The target was a DUF4154 domain-containing protein from Thioflexithrix psekupsensis, and the sequence used may represent just one domain of it. The site lay across a group of helices, together with nearby strands and loops.

The target sequence: MLVGGLHSGSALANTSVADEYQVKAVFLYNFANFVKWPEKAFSDDDSFYICVYGKDPFKKNLDIAVQGEKVQGRHILIKRSNLLAELLNCQVLFVSDSEASDLKNILKDIGNRPILTVSDIVDFAQAGGIIEFYLQSSNVRLMVNLAAARQVDLVISANLLRVSKIVKE

The binder was a nanobody of 119 residues, which began as: QVQLVESGGGLVQPGGSLRLSCAASGFTVSDYDMYWVRQAPGKGPEWLSHMNSLHGSAKYTDSVKGRFTISRDNAKNTLYLQMNSLKPDDTAVYYCVALDLWEGGRYYWGQGTQVTVSS

This is the structural model for those sequences.
């Protein structure tokens, strides 16, 4: 969505609601730098997996956001699948809204694996997911379930928490 | 107040080059994720290039990879797009865009500069 001012420049600086999945893709990349995984989360010294489960809303936005990037010496790689079992080695797992009706089973099947679960499914964080995207006045905001992160040995930086709403335990 | 002002557009023949500039004020260009976006007549926006704030690395969509180069000059608080090997399909209005990620994911847009590639 483009929201511009007048063509002549007298209303030059404009703001717009950011393209939702461009912003969320940039957030997923940034989470790699603001969350610390335990060493047991990595079976491969070279790879950091950001994964999308279900219907992919990011399209090219996610590939562009991580193109050529590394985190702590590991290459960031994208996986996309409609089969959760293929994504259980991921460090970041985005659960698409297409999977909302199965959310409880998904979280159960992930179990205690040190996976940063992220979604924009309504009440995802309350349900036991770790980071939920929600919209406030058309801005993308973060809801964090800190207890869920601790249960799987993920450490979320103070800087990320400072800009997030925290789920009550 | 965040402001972005693009310049350097114009008419150029196929195979030619242009350098677009985006002068930023009200923020430090290196603190924001910066983009070049174009919009051709009757088409949706095409996000061409991205320079992330975290590492300053540059990314490109396939249609411009190898032909366009995003860069910045922090001393002048200015973003650039060097466009080489221009084709008629590159004709569009080109926008500089800044993403304020941590304040809710808000984009700030410039006014745009017209690039026309024709013989």

Residues were numbered straight along each chain, without an antibody numbering scheme. Every structure and binding outcome here came from computation, and none was measured. Each mutant was compared with the parent, meaning the best design up to that point. The first parent could not be placed on the target with any certainty.

## Leu101→Phe

With Leu101→Phe, in the binder's CDR3, predicted binding went down. Neither the leucine nor the larger aromatic ring gave a trustworthy model of the complex, so no contact could explain the drop.

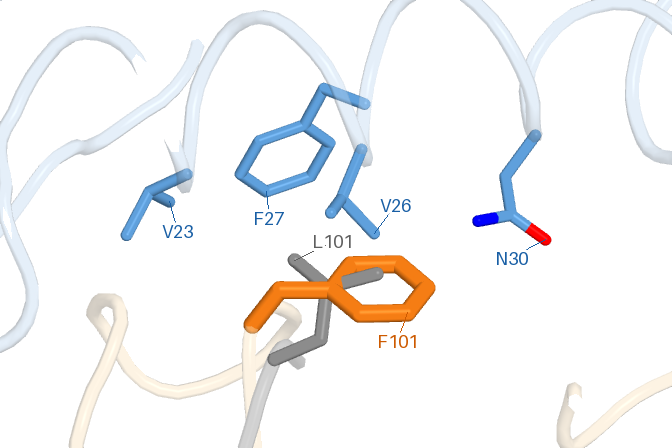
Leu101→Phe beside target Val23, Val26, Phe27 and Asn30, with the old side chain gray, the new one orange and target residues blue. These views use one predicted model apiece and draw its polar contacts as dashes; the description keeps to bonds found in a majority of the models.

## Gly105→Asp

Binding-wise, the Gly105→Asp mutant was predicted to be impaired. This put a negative charge at a flexible CDR3 position that had lacked a side chain. The placement remained uncertain, and the cause with it.

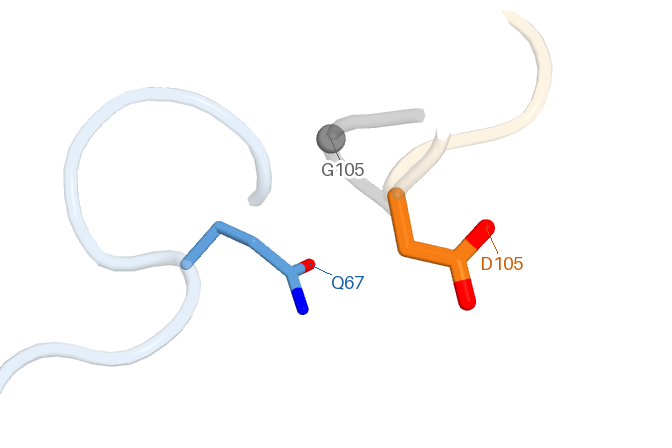
Gly105→Asp near target Gln67, with the old binder laid onto the new pose.

## Leu101→Tyr

According to the prediction, Leu101→Tyr made the binder worse at holding the target. Again there was no dependable complex to inspect. Neither aromatic ring, with or without a hydroxyl, had improved on leucine in this background.

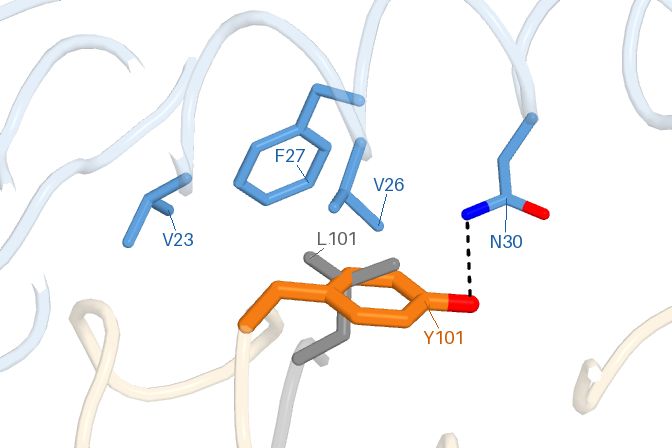
Leu101→Tyr with target Val23, Val26, Phe27 and Asn30.

## His55→Lys

By the model's reckoning, the His55→Lys mutant was a far stronger binder than the parent. With histidine at this CDR2 position, the nanobody had no settled place on the target. With lysine it had one, and the new residue hydrogen-bonded to the backbone of the target's Lys70.

Lysine carries a charged donor on a long, flexible arm, which plausibly let it reach a backbone carbonyl that histidine could not. This mutant became the parent.

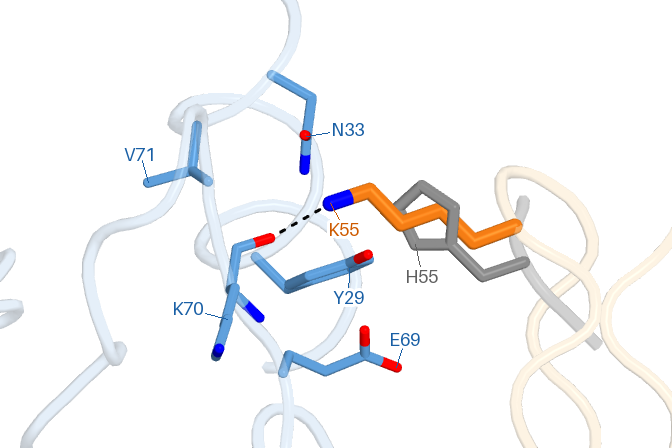
His55→Lys among target Tyr29, Asn33, Glu69, Lys70 and Val71.

## Lys55→Leu

With Lys55→Leu, predicted binding fell sharply. Leucine's side chain could not donate the hydrogen bond to the backbone of target Lys70, and the complex became uncertain again. That suggested the position needed lysine's polar tip as well as its hydrocarbon stem.

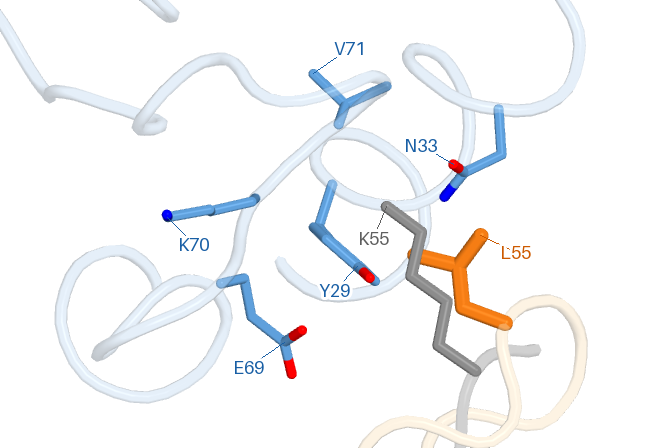
Lys55→Leu among target Tyr29, Asn33, Glu69, Lys70 and Val71.

## Asp33→Asn

In modelled binding, the Asp33→Asn mutant was badly impaired. The binder's Asp33, in CDR1, had only grazed the target's Val26, yet swapping its acid for an amide of similar size left no reliable placement. So faint a contact did not explain the loss, though the charge may have helped organize the binder's own loops.

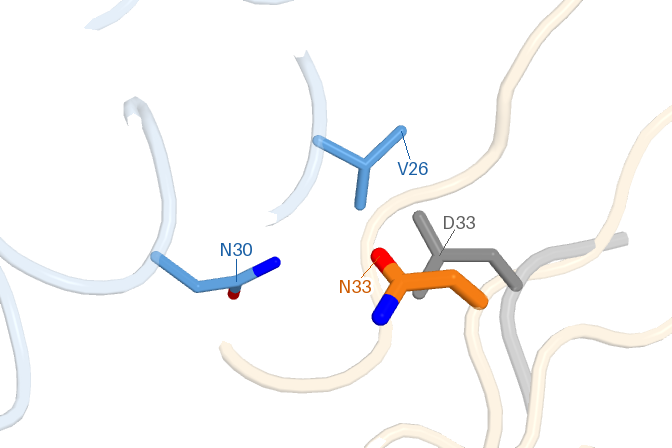
Asp33→Asn near target Val26 and Asn30.

## Leu101→Ile

The prediction was that Leu101→Ile made the binder worse at holding the target. Leucine had rested against the target's helical Val26 and Phe27, and isoleucine kept these while adding Val23. Elsewhere, binder Gly105 gained a backbone hydrogen bond with target Ala18, and binder Arg106 a hydrogen bond to target Asn139. Against that, binder Lys59 left target Ala65, and Arg106 left target Thr15.

Isoleucine branches closer to the backbone than leucine does, which may have changed how the loop sat.

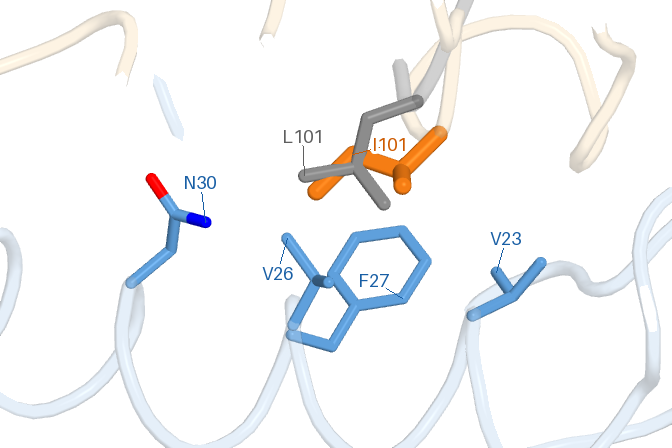
Leu101→Ile against target Val23, Val26, Phe27 and Asn30.

## Leu101→Val

The model reckoned the Leu101→Val mutant a weaker binder than the parent. Valine met the same target residues as leucine, Val26 and Phe27, so the contacts alone did not explain the result. Being shorter, and branched early like isoleucine, it may have fitted that hydrophobic surface less snugly.

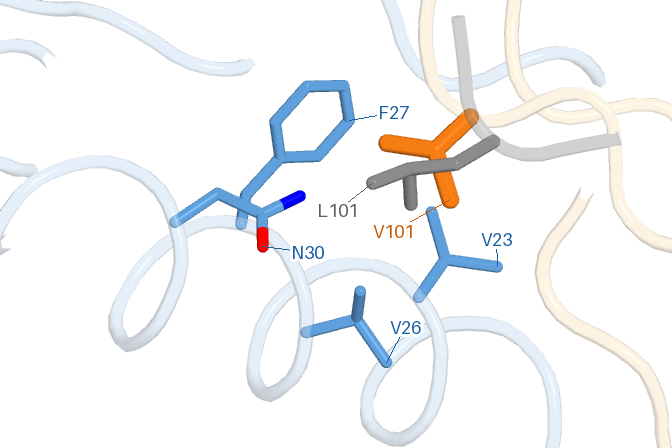
Leu101→Val against target Val23, Val26, Phe27 and Asn30.

## Lys55→Arg

With Lys55→Arg, computed binding went down. Arginine kept the hydrogen bond to the backbone of target Lys70, added hydrogen bonds to the target's Tyr29 and Asn33, and formed a salt bridge with its Glu69.

On contacts alone, that looked like a gain. Perhaps the broad guanidinium group was harder to accommodate, or to strip of water, than lysine's compact amine. Lys55 stayed.

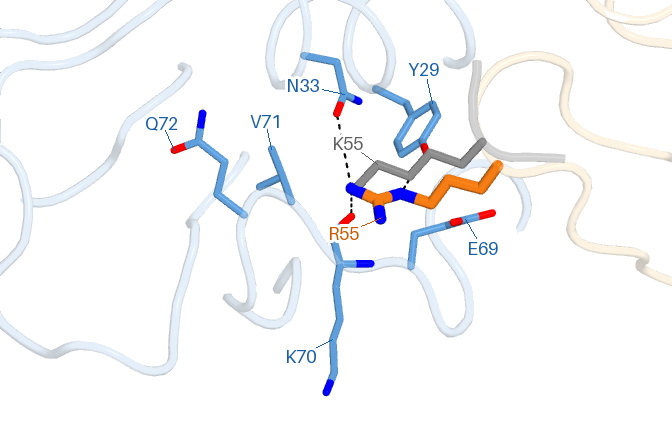
Lys55→Arg among target Tyr29, Asn33, Glu69, Lys70, Val71 and Gln72.

## Tyr35→Arg

For binding, the Tyr35→Arg mutant was predicted to be severely impaired. This CDR1 tyrosine had just brushed the target's Val26, and with arginine the model could no longer place the binder dependably. The light contact explained little, but the ring may have supported neighbouring binder loops in a way that a flexible, charged chain could not.

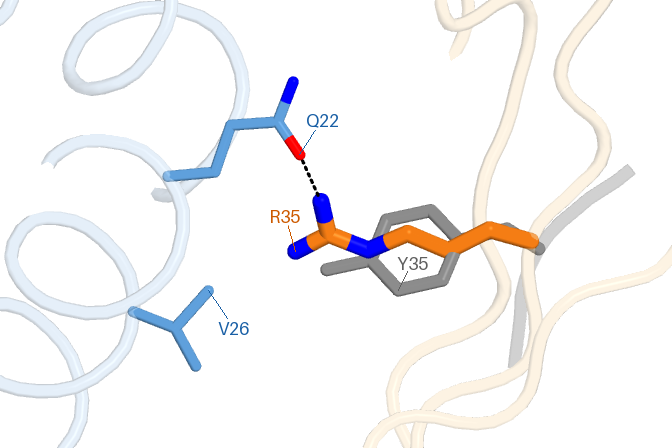
Tyr35→Arg near target Gln22 and Val26.

## Leu99→Arg

According to the prediction, Leu99→Arg made the binder much worse at holding the target. Leucine, at the base of CDR3, had leaned on the target's Val26, whereas arginine gave no credible complex. A likely reason was the cost of pressing a charge against a hydrophobic surface.

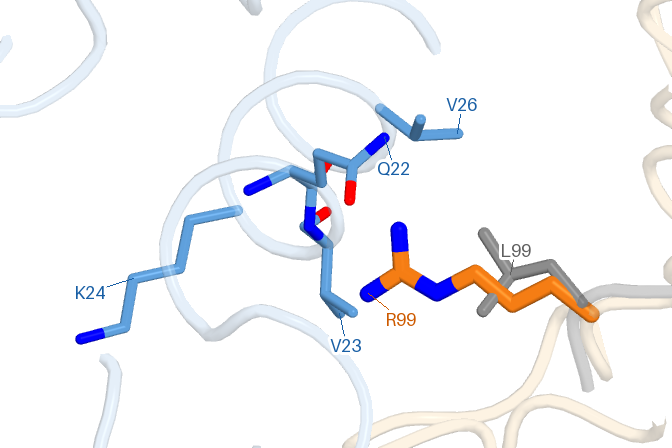
Leu99→Arg near target Gln22, Val23, Lys24 and Val26, with the mutant laid onto the earlier design's pose.

## Ser57→Phe

By the model's reckoning, the Ser57→Phe mutant bound far more weakly than the parent. This CDR2 serine had hydrogen-bonded to Glu69, on a strand of the target. Phenylalanine removed the hydroxyl and brought in a bulky, nonpolar ring, and the placement became unreliable. Either the missing bond or crowding beside the acid could have been responsible.

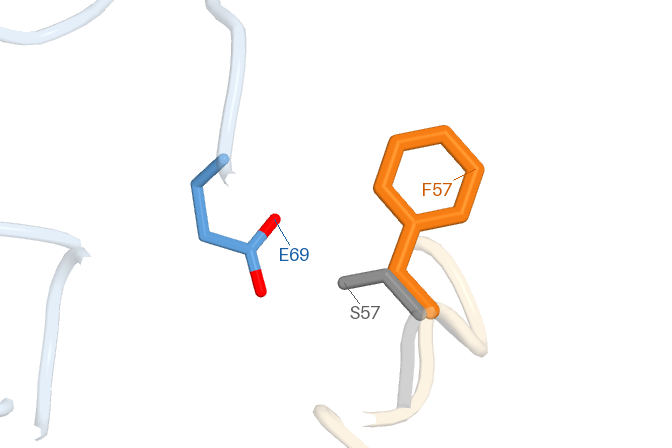
Ser57→Phe beside target Glu69.

## Tyr107→Phe

With Tyr107→Phe, predicted binding went up. The CDR3 tyrosine had lain against the target's Ala18 and Gln22, hydrogen-bonded to that glutamine, and paired its backbone with target Ser16. Phenylalanine instead nestled against the target's helical Asp19, Gln22 and Val23.

The whole binder shifted. Its Leu54 met target Tyr29, its Leu99 reached target Val23, and its Glu103 gained a backbone hydrogen bond to target Arg141. Meanwhile, its Arg106 and Tyr108 left target Thr15, and its Gly104 lost a backbone bond with target Val140. Removing the hydroxyl apparently let the ring settle further along the helix, and this mutant became the parent.

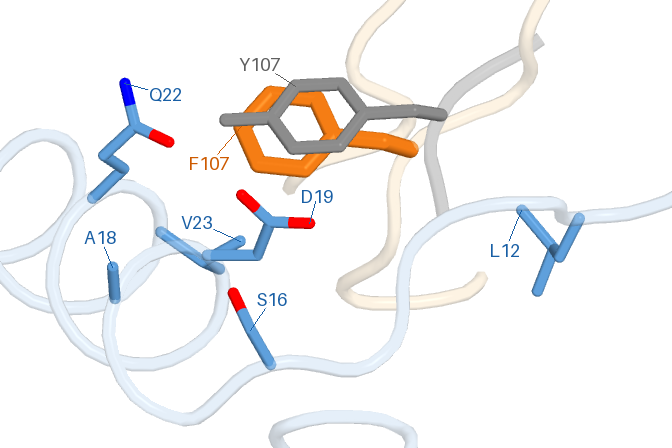
Tyr107→Phe with target Leu12, Ser16, Ala18, Asp19, Gln22 and Val23.

## Leu99→Met

Binding-wise, the Leu99→Met mutant was predicted to be greatly improved. Leucine had touched the target's Val23 and Val26, while methionine touched only Val26, so the explanation probably lay elsewhere.

Binder Asn52 gained a hydrogen bond to target Glu69, and binder Tyr60 a backbone hydrogen bond to target Gln67. In CDR3, the backbone pairing with target Val140 passed from Gly105 back to Gly104, while the backbone bonds from Glu103 to target Arg141 and from Gly104 to target Asn139 were lost. Methionine, unbranched and flexible but uncharged, unlike arginine, may have let both loops seat better. It was carried forward as the new parent.

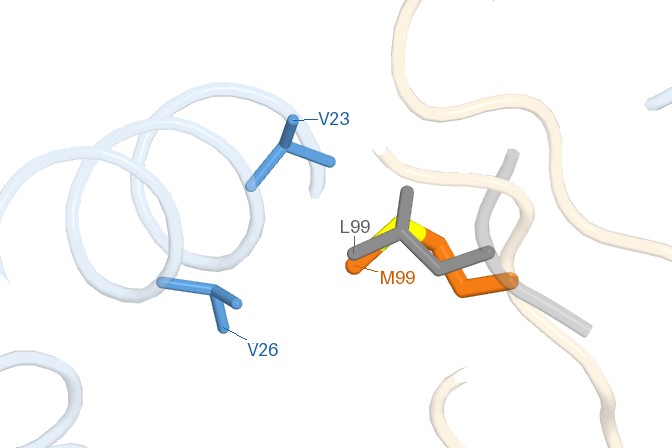
Leu99→Met beside target Val23 and Val26.

## Gly104→Leu

In the prediction, Gly104→Leu left the binder much worse at holding the target. Glycine had paired its backbone with the target's Val140. Leucine gave that up to lie against the target's Phe27, Leu142 and Val163, and the binder moved.

Binder Lys59 picked up target Ile64 and Ala65, and binder Leu101 picked up target Phe34 but lost Val26. Binder Asn52 also lost its bond to target Glu69, and binder Leu54 left target Tyr29. The new hydrophobic contacts seemed not to repay the disruption.

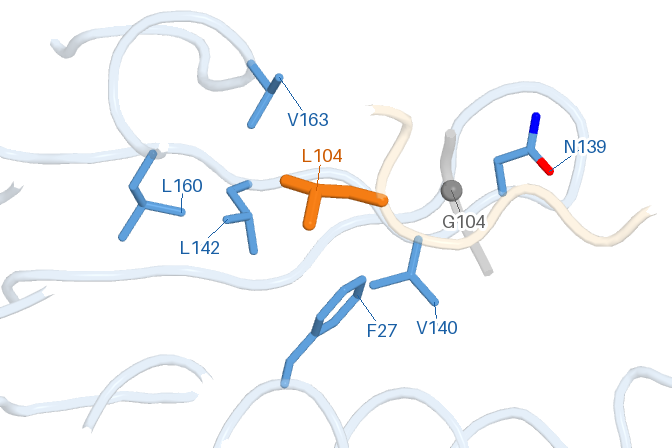
Gly104→Leu among target Phe27, Asn139, Val140, Leu142, Leu160 and Val163.

## Leu101→Glu

The model judged the Leu101→Glu mutant a far weaker binder than the parent. Leucine had been covering the target's Val26, Phe27 and Asn30, and with glutamate no convincing complex emerged. Burying an acid on this largely nonpolar patch was probably costly. Since the aromatic and other branched replacements had also fallen short, leucine's shape seemed to matter too.

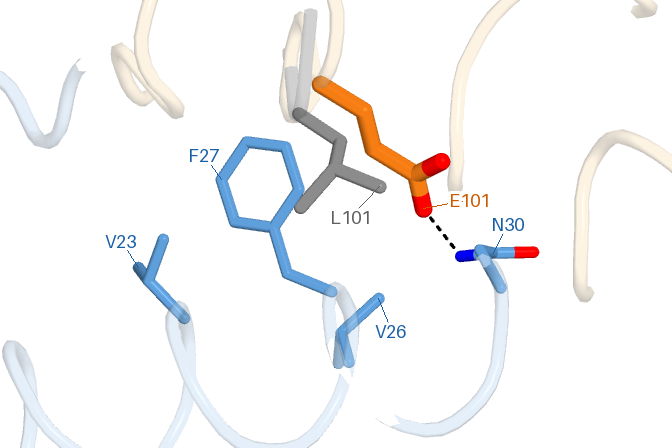
Leu101→Glu against target Val23, Val26, Phe27 and Asn30.

## Tyr35→His

With Tyr35→His, predicted binding dropped steeply. Tyrosine had made only glancing contact with the target's Gln22 and Val26, yet the smaller, more polar ring left the placement in doubt. Taken with the arginine result, this hinted at a structural role for tyrosine that its target contacts did not reveal.

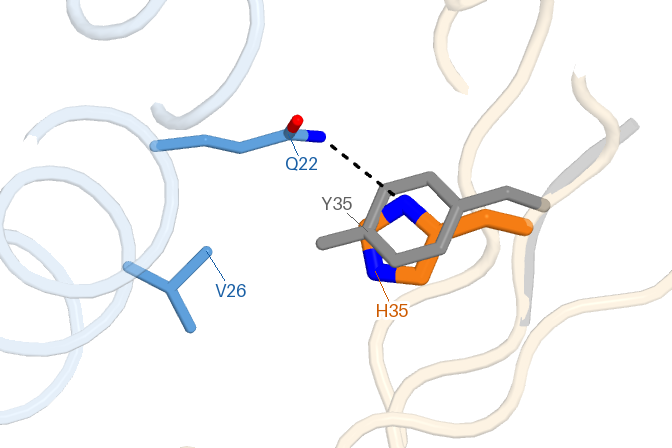
Tyr35→His near target Gln22 and Val26.

## Gly104→Ser

In computed binding, the Gly104→Ser mutant was heavily impaired. Serine lost glycine's backbone pairing with target Val140 and merely skimmed the target's Asn139, Val140 and Arg141. New contacts from binder Lys59 to target Ile64 and binder Met99 to target Val23 did not compensate, nor did a backbone hydrogen bond from binder Glu103 to target Arg141.

A small polar residue and a large hydrophobic one had both broken the same pairing. The loop probably needed glycine's backbone freedom, or simply had no room for a side chain there.

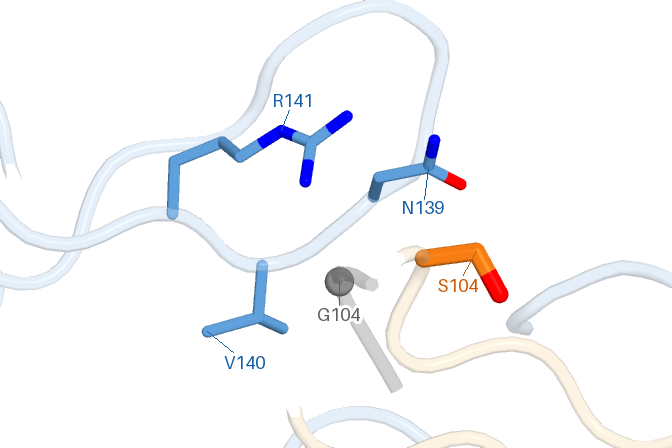
Gly104→Ser beside target Asn139, Val140 and Arg141.

## The best design and what the target asked for

The best design was His55→Lys + Leu99→Met + Tyr107→Phe, predicted to bind far better than the starting nanobody and modelled with a confident interface.

Its sequence: QVQLVESGGGLVQPGGSLRLSCAASGFTVSDYDMYWVRQAPGKGPEWLSHMNSLKGSAKYTDSVKGRFTISRDNAKNTLYLQMNSLKPDDTAVYYCVAMDLWEGGRFYWGQGTQVTVSS

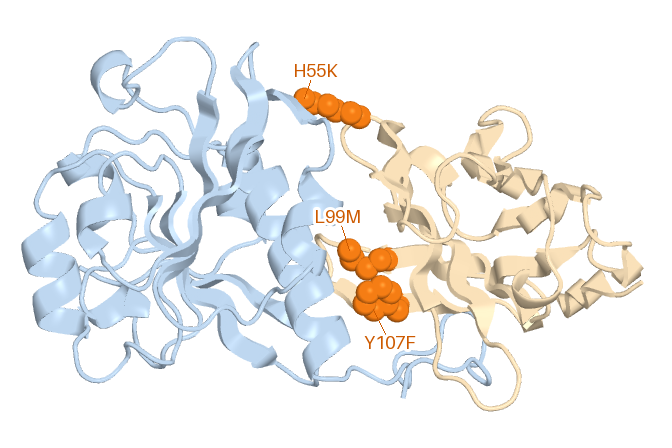
The whole final complex, with the target pale blue, the binder pale orange and the side chains that differ from the start as orange spheres.

The predictions favored hydrophobic side chains against the target's helices: flexible Met99 on target Val26, Leu101 on target Val26, Phe27 and Asn30, and Phe107, with no hydroxyl, on target Gln22 and Val23. Binder Trp102 covered target Phe27, Asn30, Phe34, Leu160 and Val163, and binder Leu54 met target Tyr29, Asn33 and Phe34. From the framework, Trp47 touched target Gln22 and Trp109 touched target Leu6. These tryptophans and Leu54 were never mutated, so their importance rested on contacts alone.

Along the target's strands, the predictions favored well-placed polar bonds. Binder Lys55 reached the backbone of target Lys70, binder Asn52 and Ser57 hydrogen-bonded to target Glu69, and binder Lys59 formed a salt bridge with that same acid. Backbone hydrogen bonds joined binder Tyr60 to nearby target Gln67, and binder Gly104 to target Val140.

On the binder, the predictions argued against a charge at 99 or 101, a greasy replacement at 55 or 57, and a side chain at 104. They also favored keeping leucine at 101 and leaving Asp33 and Tyr35 alone, however lightly those last two touched the target. Extra contacts were no guarantee of better predicted binding, and what the model seemed to reward was a fit that seated CDR2 and CDR3 together.